Student: How can a small helical protein grip a site made largely of loops, where charged, polar and greasy groups sit side by side? The target is a bacterial lectin, and the binder is a 64-residue minibinder.

Target sequence: MRSPVKVSLLAAFGALSLASCSQMQSAVQPSNPTTFFVTSVGNGNGANFGGLAGADRHCQTLAAAVGAGQRTWRAYLSTNDMGGAAPVHARDRIGKGPWTNARGVVVAQNVDELHGNNNLTKQTAITEKGEVVKGRGDTPNEHDVLTGSTPDGRAAPQTCSNWTSGGEGAAIVGHHDRIGLNTSPPMLSWNSSHPTRGCSHEALKATGGAGLLYCFAAD

Starting binder: MTEKEVLADPELARKFRAYARRYLKAYLAEFGGKATPESITQEIEEALVQLVWAVNQGELETLE

In silico complex, binder last:
Amino acid sequence: MRSPVKVSLLAAFGALSLASCSQMQSAVQPSNPTTFFVTSVGNGNGANFGGLAGADRHCQTLAAAVGAGQRTWRAYLSTNDMGGAAPVHARDRIGKGPWTNARGVVVAQNVDELHGNNNLTKQTAITEKGEVVKGRGDTPNEHDVLTGSTPDGRAAPQTCSNWTSGGEGAAIVGHHDRIGLNTSPPMLSWNSSHPTRGCSHEALKATGGAGLLYCFAAD
Amino acid sequence: MTEKEVLADPELARKFRAYARRYLKAYLAEFGGKATPESITQEIEEALVQLVWAVNQGELETLE
């Protein structure tokens, strides 16, 4: 072993070098601590994600592209009892929190806070890339996020056929920017504002949407 | 009710036109420097969706 004068300080360095190697291994591993985002893009098929599994894959794909793919990602979507199945509630799919956006801001500590006094605003409901999502006053307005959910995160009737319709039907949306036509509570709701006009990409776009989802790390 | 049924009802159609006019005026006052024909159309279509939802929820007076 070449033992230059710097290496001769190694007696104290030896124990430190083991700690340094562990620390350096941690430091060189890319780590994106993001556990919440609004999708930067829809899938181009309106509200048809191929069901919850397809919506979760969309979340997972976008998270993986920014180095957060080692977590298990779930779309904040509910499904109704269509076809005789039990409803699935968005609040039950997303894990326990806390959830942190790409800028290191906690948006909610837990499920109850998320559905109460959370920290979602236009500036915190950001994409997986850390970008503010276009909303009211932007061009285009894309402040609608698909949820199919009531304010408490449970299944609403309108789910675009449980995320399989890209045509007929409607889905409940929320406003990620907490802004709408007026200041009534539905217009300020991040998750349960109003239904869409339809389930196609064009119908979503016409009324302020783009097929965007909320994505949460469930683990 | 559907959007078509709301627009076919003379009283609701009048409320929609009044609401949309008031809303668009406020929108242009706040965001007019960023407004485009597409964004204006989108705001009007949003107003219709919101009116229909308020009718169906029994909350039409909240839009006054």

Tutor: Its side chains must match both shape and chemistry. Every structure here is a computed model, and every outcome is a prediction drawn from those models, not a measurement. Residues numbered above 64 belong to the target; the others we discuss are the binder's.

Student: What does the first step, V49Q in helix 3, do?

Tutor: Predicted binding stays about the same. Val49 rests against the target's His194 and Arg197, whereas glutamine hydrogen-bonds to the Pro195 backbone. Gln50 and Trp53 lose some packing while Thr36 and Glu38 reach Thr139, so the changes may cancel. The starting design remains the current lead.

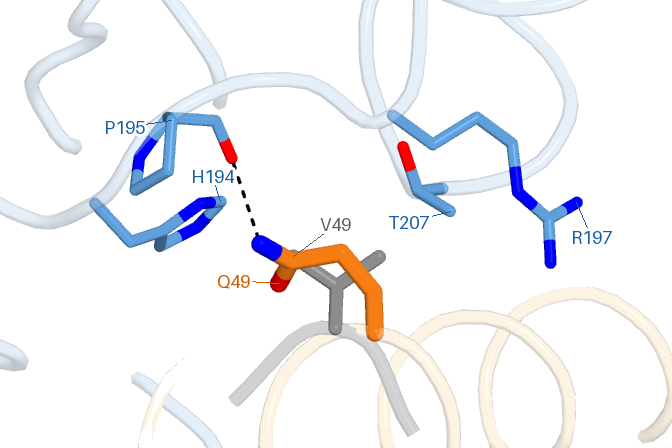
V49Q near His194, Pro195, Arg197 and Thr207, with the old side chain gray, the new one orange and target residues blue. In every panel, a dashed line is a polar contact in that particular model; the description keeps to bonds found in a majority of the models.

Student: And E45Q, a turn earlier?

Tutor: Little change in binding is predicted, so Glu45 stays. Its salt bridge with the target's Arg197 becomes a hydrogen bond, suggesting that a neutral partner serves about as well here.

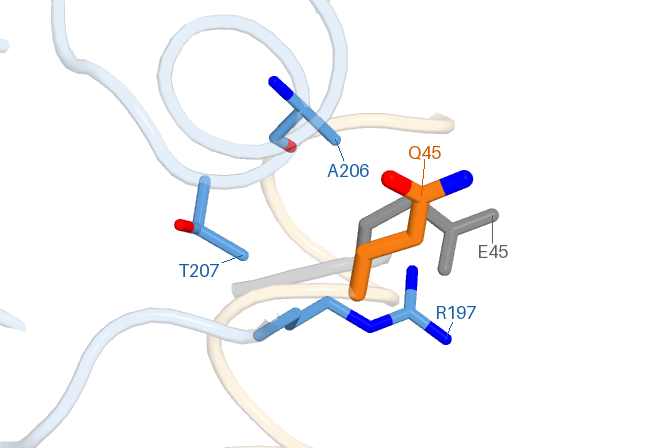
E45Q beside target residues Arg197, Ala206 and Thr207.

Student: What about the same swap nearby, E43Q?

Tutor: Modelled binding again holds level, and the mutation is dropped. Glu43 forms a salt bridge with the target's Arg136, while glutamine only grazes Arg136 and Asn141. That bridge appears dispensable.

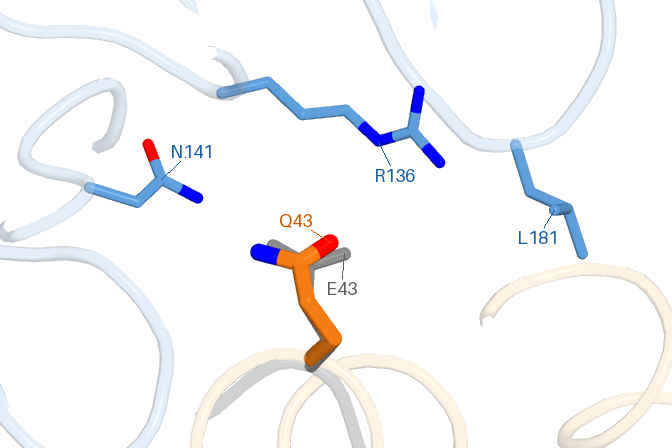
E43Q with the target's Arg136, Asn141 and Leu181.

Student: How does W53M, late in helix 3, fare?

Tutor: It ties with the current lead in predicted binding. Tryptophan lies against the target's Ile172, His194 and Pro195; methionine meets Pro186 and His194, and Val49 picks up Pro195. A flexible hydrophobic chain seems an adequate substitute, but Trp53 stays.

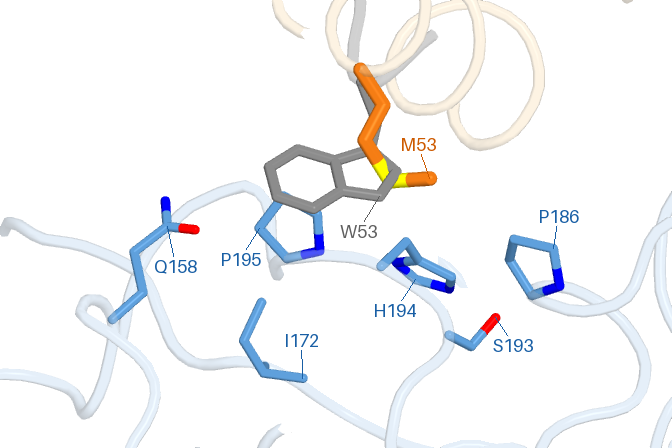
W53M among target residues Gln158, Ile172, Pro186, Ser193, His194 and Pro195.

Student: What happens with E45N?

Tutor: This mutation is predicted to strengthen binding, and it enters the current lead. Asparagine gives up the salt bridge but still packs against Arg197, hydrogen-bonds to it, and adds a bond to the target's Ala206 backbone. Since glutamine brings no gain, the shorter reach probably places the amide better.

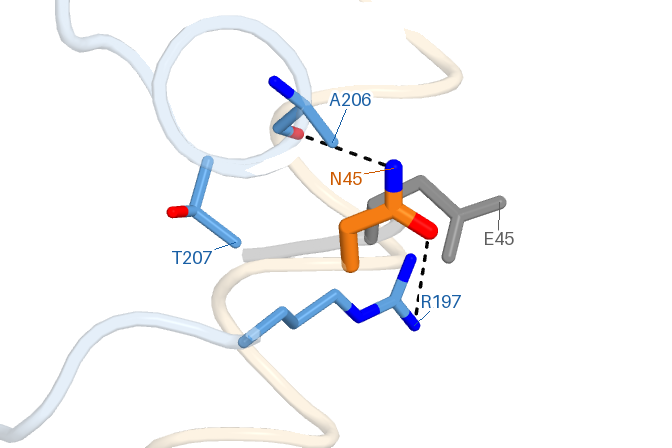
E45N alongside the target's Arg197, Ala206 and Thr207.

Student: With Asn45 in place, what does V49A do?

Tutor: It is predicted to weaken binding, so valine stays. In the current lead, Val49 nestles against the target's His194, Arg197 and Thr207. Alanine scarcely reaches His194, Pro195 and Thr207, probably leaving this patch underfilled.

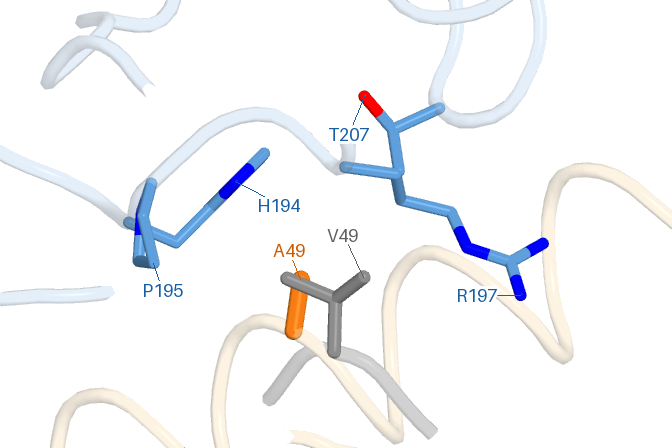
V49A facing target residues His194, Pro195, Arg197 and Thr207.

Student: And N45K?

Tutor: Binding is predicted to weaken greatly, and Asn45 is kept. Lysine loses both hydrogen bonds and brings a positive charge close to the target's Arg197. Repulsion likely compounds the loss, and the binder's Glu38 also loses its salt bridge to Lys205.

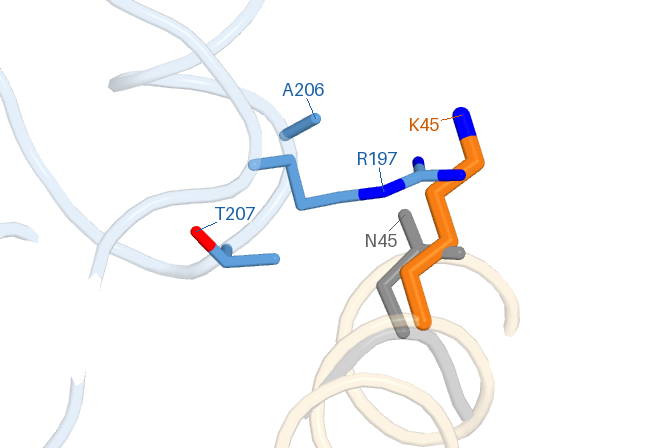
N45K near the target's Arg197, Ala206 and Thr207.

Student: What about K34Q in helix 2?

Tutor: The prediction is essentially unchanged, as is the current lead. Both side chains merely brush the target's Gly137 and Thr139, so there seems little to gain or lose.

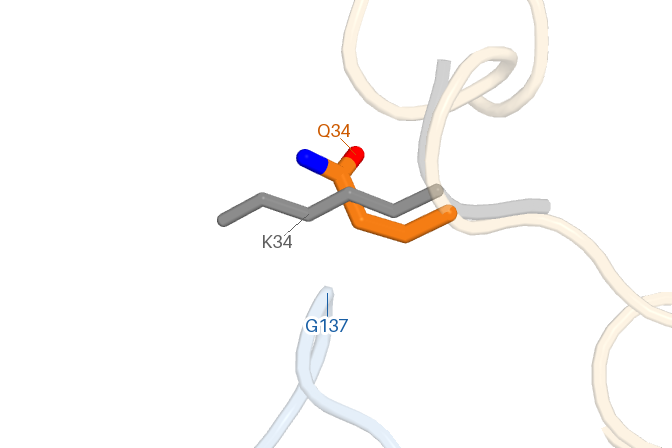
K34Q beside the target's Gly137.

Student: How does V49F turn out?

Tutor: Phenylalanine is predicted to weaken binding and is set aside. It keeps the target's Arg197 but trades His194 and Thr207 for Pro195 and Thr196. Trp53 loses Ile172 and His194, and Glu38 loses its bridge to Lys205. The ring may shift the binder, at a cost that new contacts with Asp138 and Thr139 do not repay.

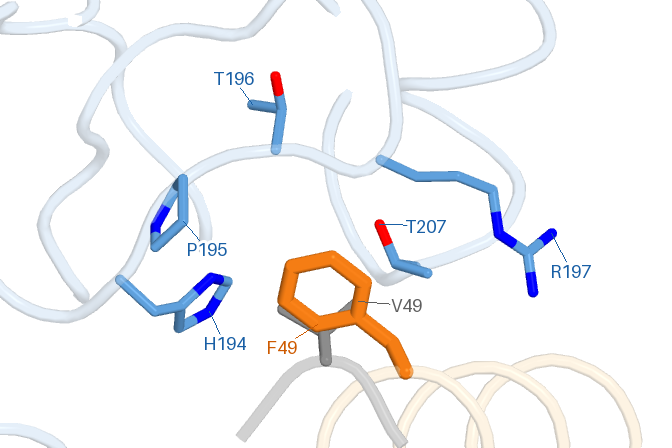
V49F with target residues His194, Pro195, Thr196, Arg197 and Thr207.

Student: And T62H, in the binder's terminal loop?

Tutor: No real difference in binding is expected, so Thr62 remains. Threonine only skims the target's Ser184, and histidine finds no lasting partner. Tyr19 gains packing against Leu181 without evident benefit.

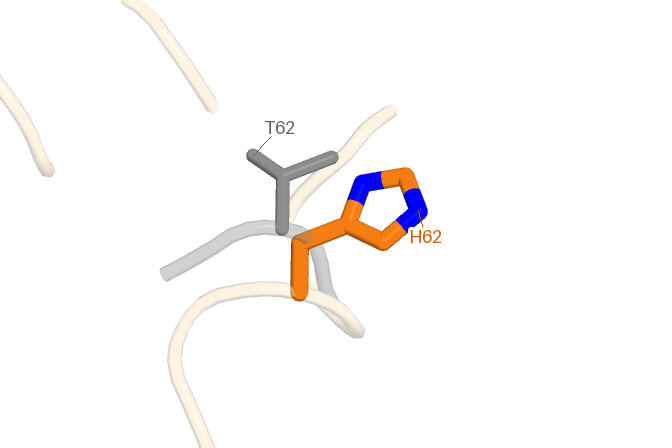
T62H, with no target residue close enough to draw.

Student: What does S39N do in helix 3?

Tutor: It leaves predicted binding about level and is not carried forward. Serine has no stable contact, whereas asparagine hydrogen-bonds to the target's Thr139 and Asp138 backbone. Tyr27 and Gln42 gain contacts too, but Val49 loses Arg197. The new bonds may only repay the cost of displacing water.

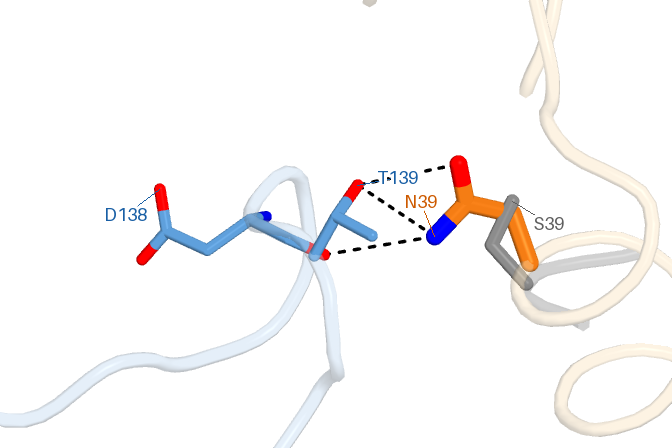
S39N next to target residues Asp138 and Thr139.

Student: What about Y23V in helix 2?

Tutor: Valine is predicted to strengthen binding, and it joins Asn45 in the current lead. Tyrosine lies against the target's Leu181 and Asn182 and hydrogen-bonds to the latter. Valine keeps only Leu181, while Gln42 gains a bond to the Asn141 backbone. A compact hydrophobic group may let the binder settle better against this loop.

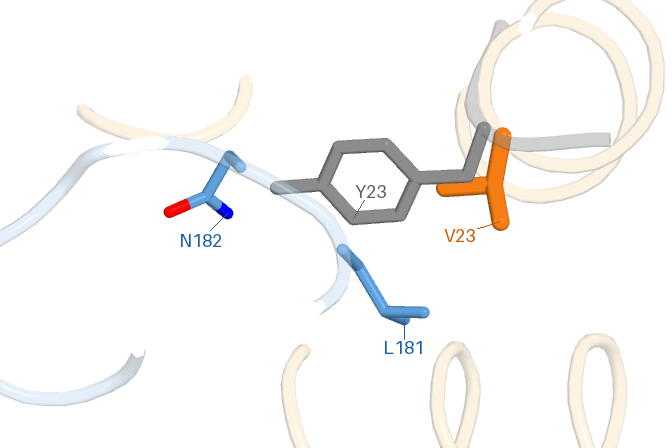
Y23V by the target's Leu181 and Asn182.

Student: How does E3K in helix 1 fare?

Tutor: The charge reversal is predicted to weaken binding, so Glu3 stays. Glutamate packs against the target's Arg197 and forms a salt bridge with it. Lysine presumably repels that arginine, and Asn45 loses its packing there as well.

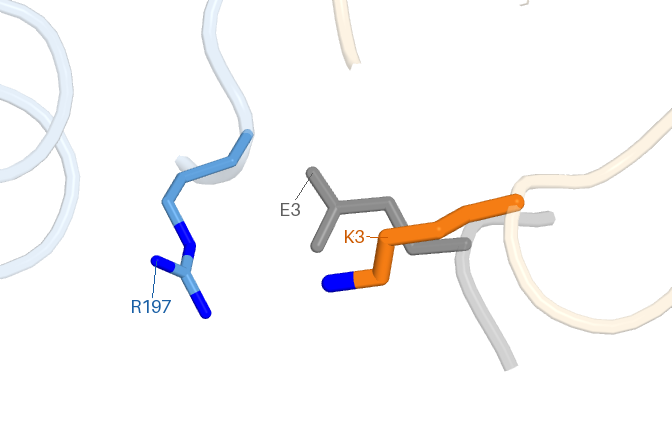
E3K near the target's Arg197.

Student: And A26R, back in helix 2?

Tutor: This step is predicted to strengthen binding and becomes part of the current lead. Alanine makes no consistent contact, but the long arginine hydrogen-bonds to the target's Leu181 backbone. Glu30 also gains a salt bridge to Arg136, and Glu46 trades a bond to His175 for packing against His194, so the benefit may be partly indirect.

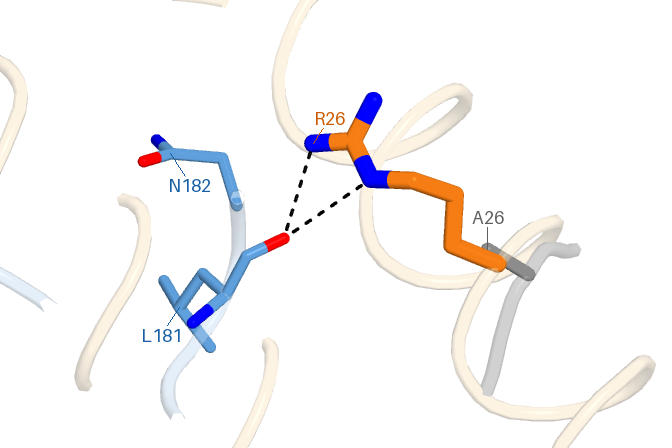
A26R alongside target residues Leu181 and Asn182.

Student: What comes of E43P?

Tutor: Binding is predicted to weaken, and Glu43 is retained. Proline loses the bridge to the target's Arg136 and hardly meets Leu181. Glutamine gives up that bridge harmlessly in the starting design, so the likelier cause is proline distorting helix 3.

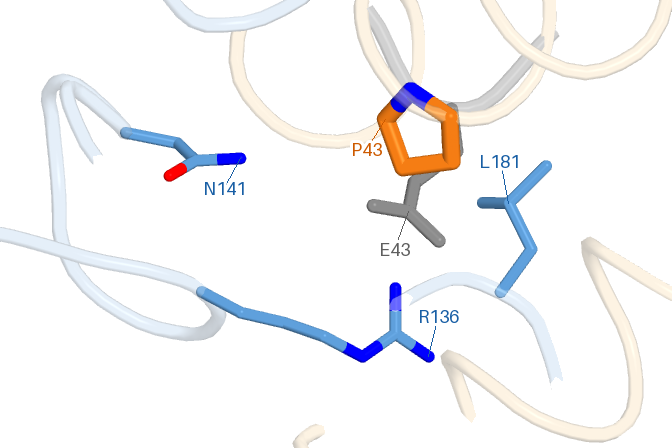
E43P with target residues Arg136, Asn141 and Leu181.

Student: And next door, Q42N?

Tutor: Computed binding is much the same, so Gln42 stays. Glutamine bonds to the target's backbone at Asn141 and Lys205. Asparagine bonds to Asn141 and the Lys205 and Ala206 backbones, and rests against Thr207. Glu46 meanwhile exchanges its His194 contacts for Thr207, which may offset any gain.

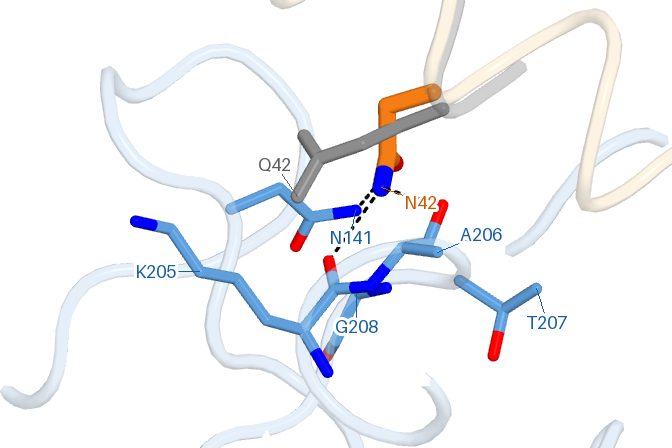
Q42N among the target's Asn141, Lys205, Ala206, Thr207 and Gly208.

Student: What does V23F do?

Tutor: It is predicted to weaken binding sharply, so Val23 stays. Both residues touch the target's Leu181, though with phenylalanine the binder's Tyr19 loses its hydrogen bond to Asn182. The contacts hardly explain so large a drop, but valine also outdoes tyrosine, suggesting that aromatic rings fit poorly here.

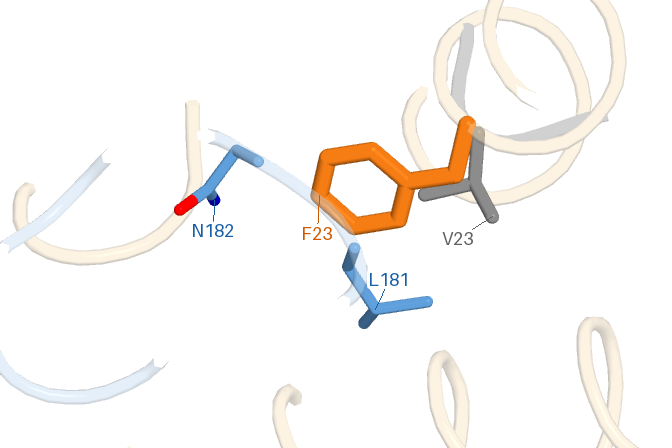
V23F beside target residues Leu181 and Asn182.

Student: Which design comes out best overall?

Tutor: The one carrying Y23V, A26R and E45N, which together are predicted to strengthen binding greatly over the start, with a confidently modelled interface.

Final binder: MTEKEVLADPELARKFRAYARRVLKRYLAEFGGKATPESITQEINEALVQLVWAVNQGELETLE

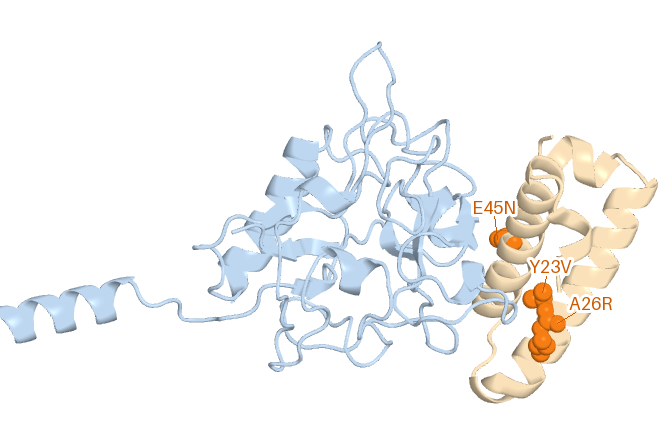
The final complex, with the target pale blue, the binder pale orange and the side chains from Y23V, A26R and E45N as orange spheres.

Student: So what does this target want from a binder?

Tutor: Around the target's Arg197, the predictions favor an acidic residue at binder position 3, a short amide at 45 that also reaches the Ala206 backbone, and a medium-sized side chain at 49, valine or perhaps glutamine. At the target's Leu181, they favor a compact hydrophobic residue at 23 and a long hydrogen-bond donor, arginine, at 26.

The binder's Glu30 and Phe31 meet Arg136, Glu46 and Gln50 flank Leu181, and Tyr19 bonds to Asn182, though no mutation probes these five. Positions 42, 43 and 53 tolerate asparagine, glutamine and methionine respectively. The predictions disfavor lysine facing Arg197, aromatic rings at 23 or 49, a side chain as small as alanine at 49, and proline within the helix at 43.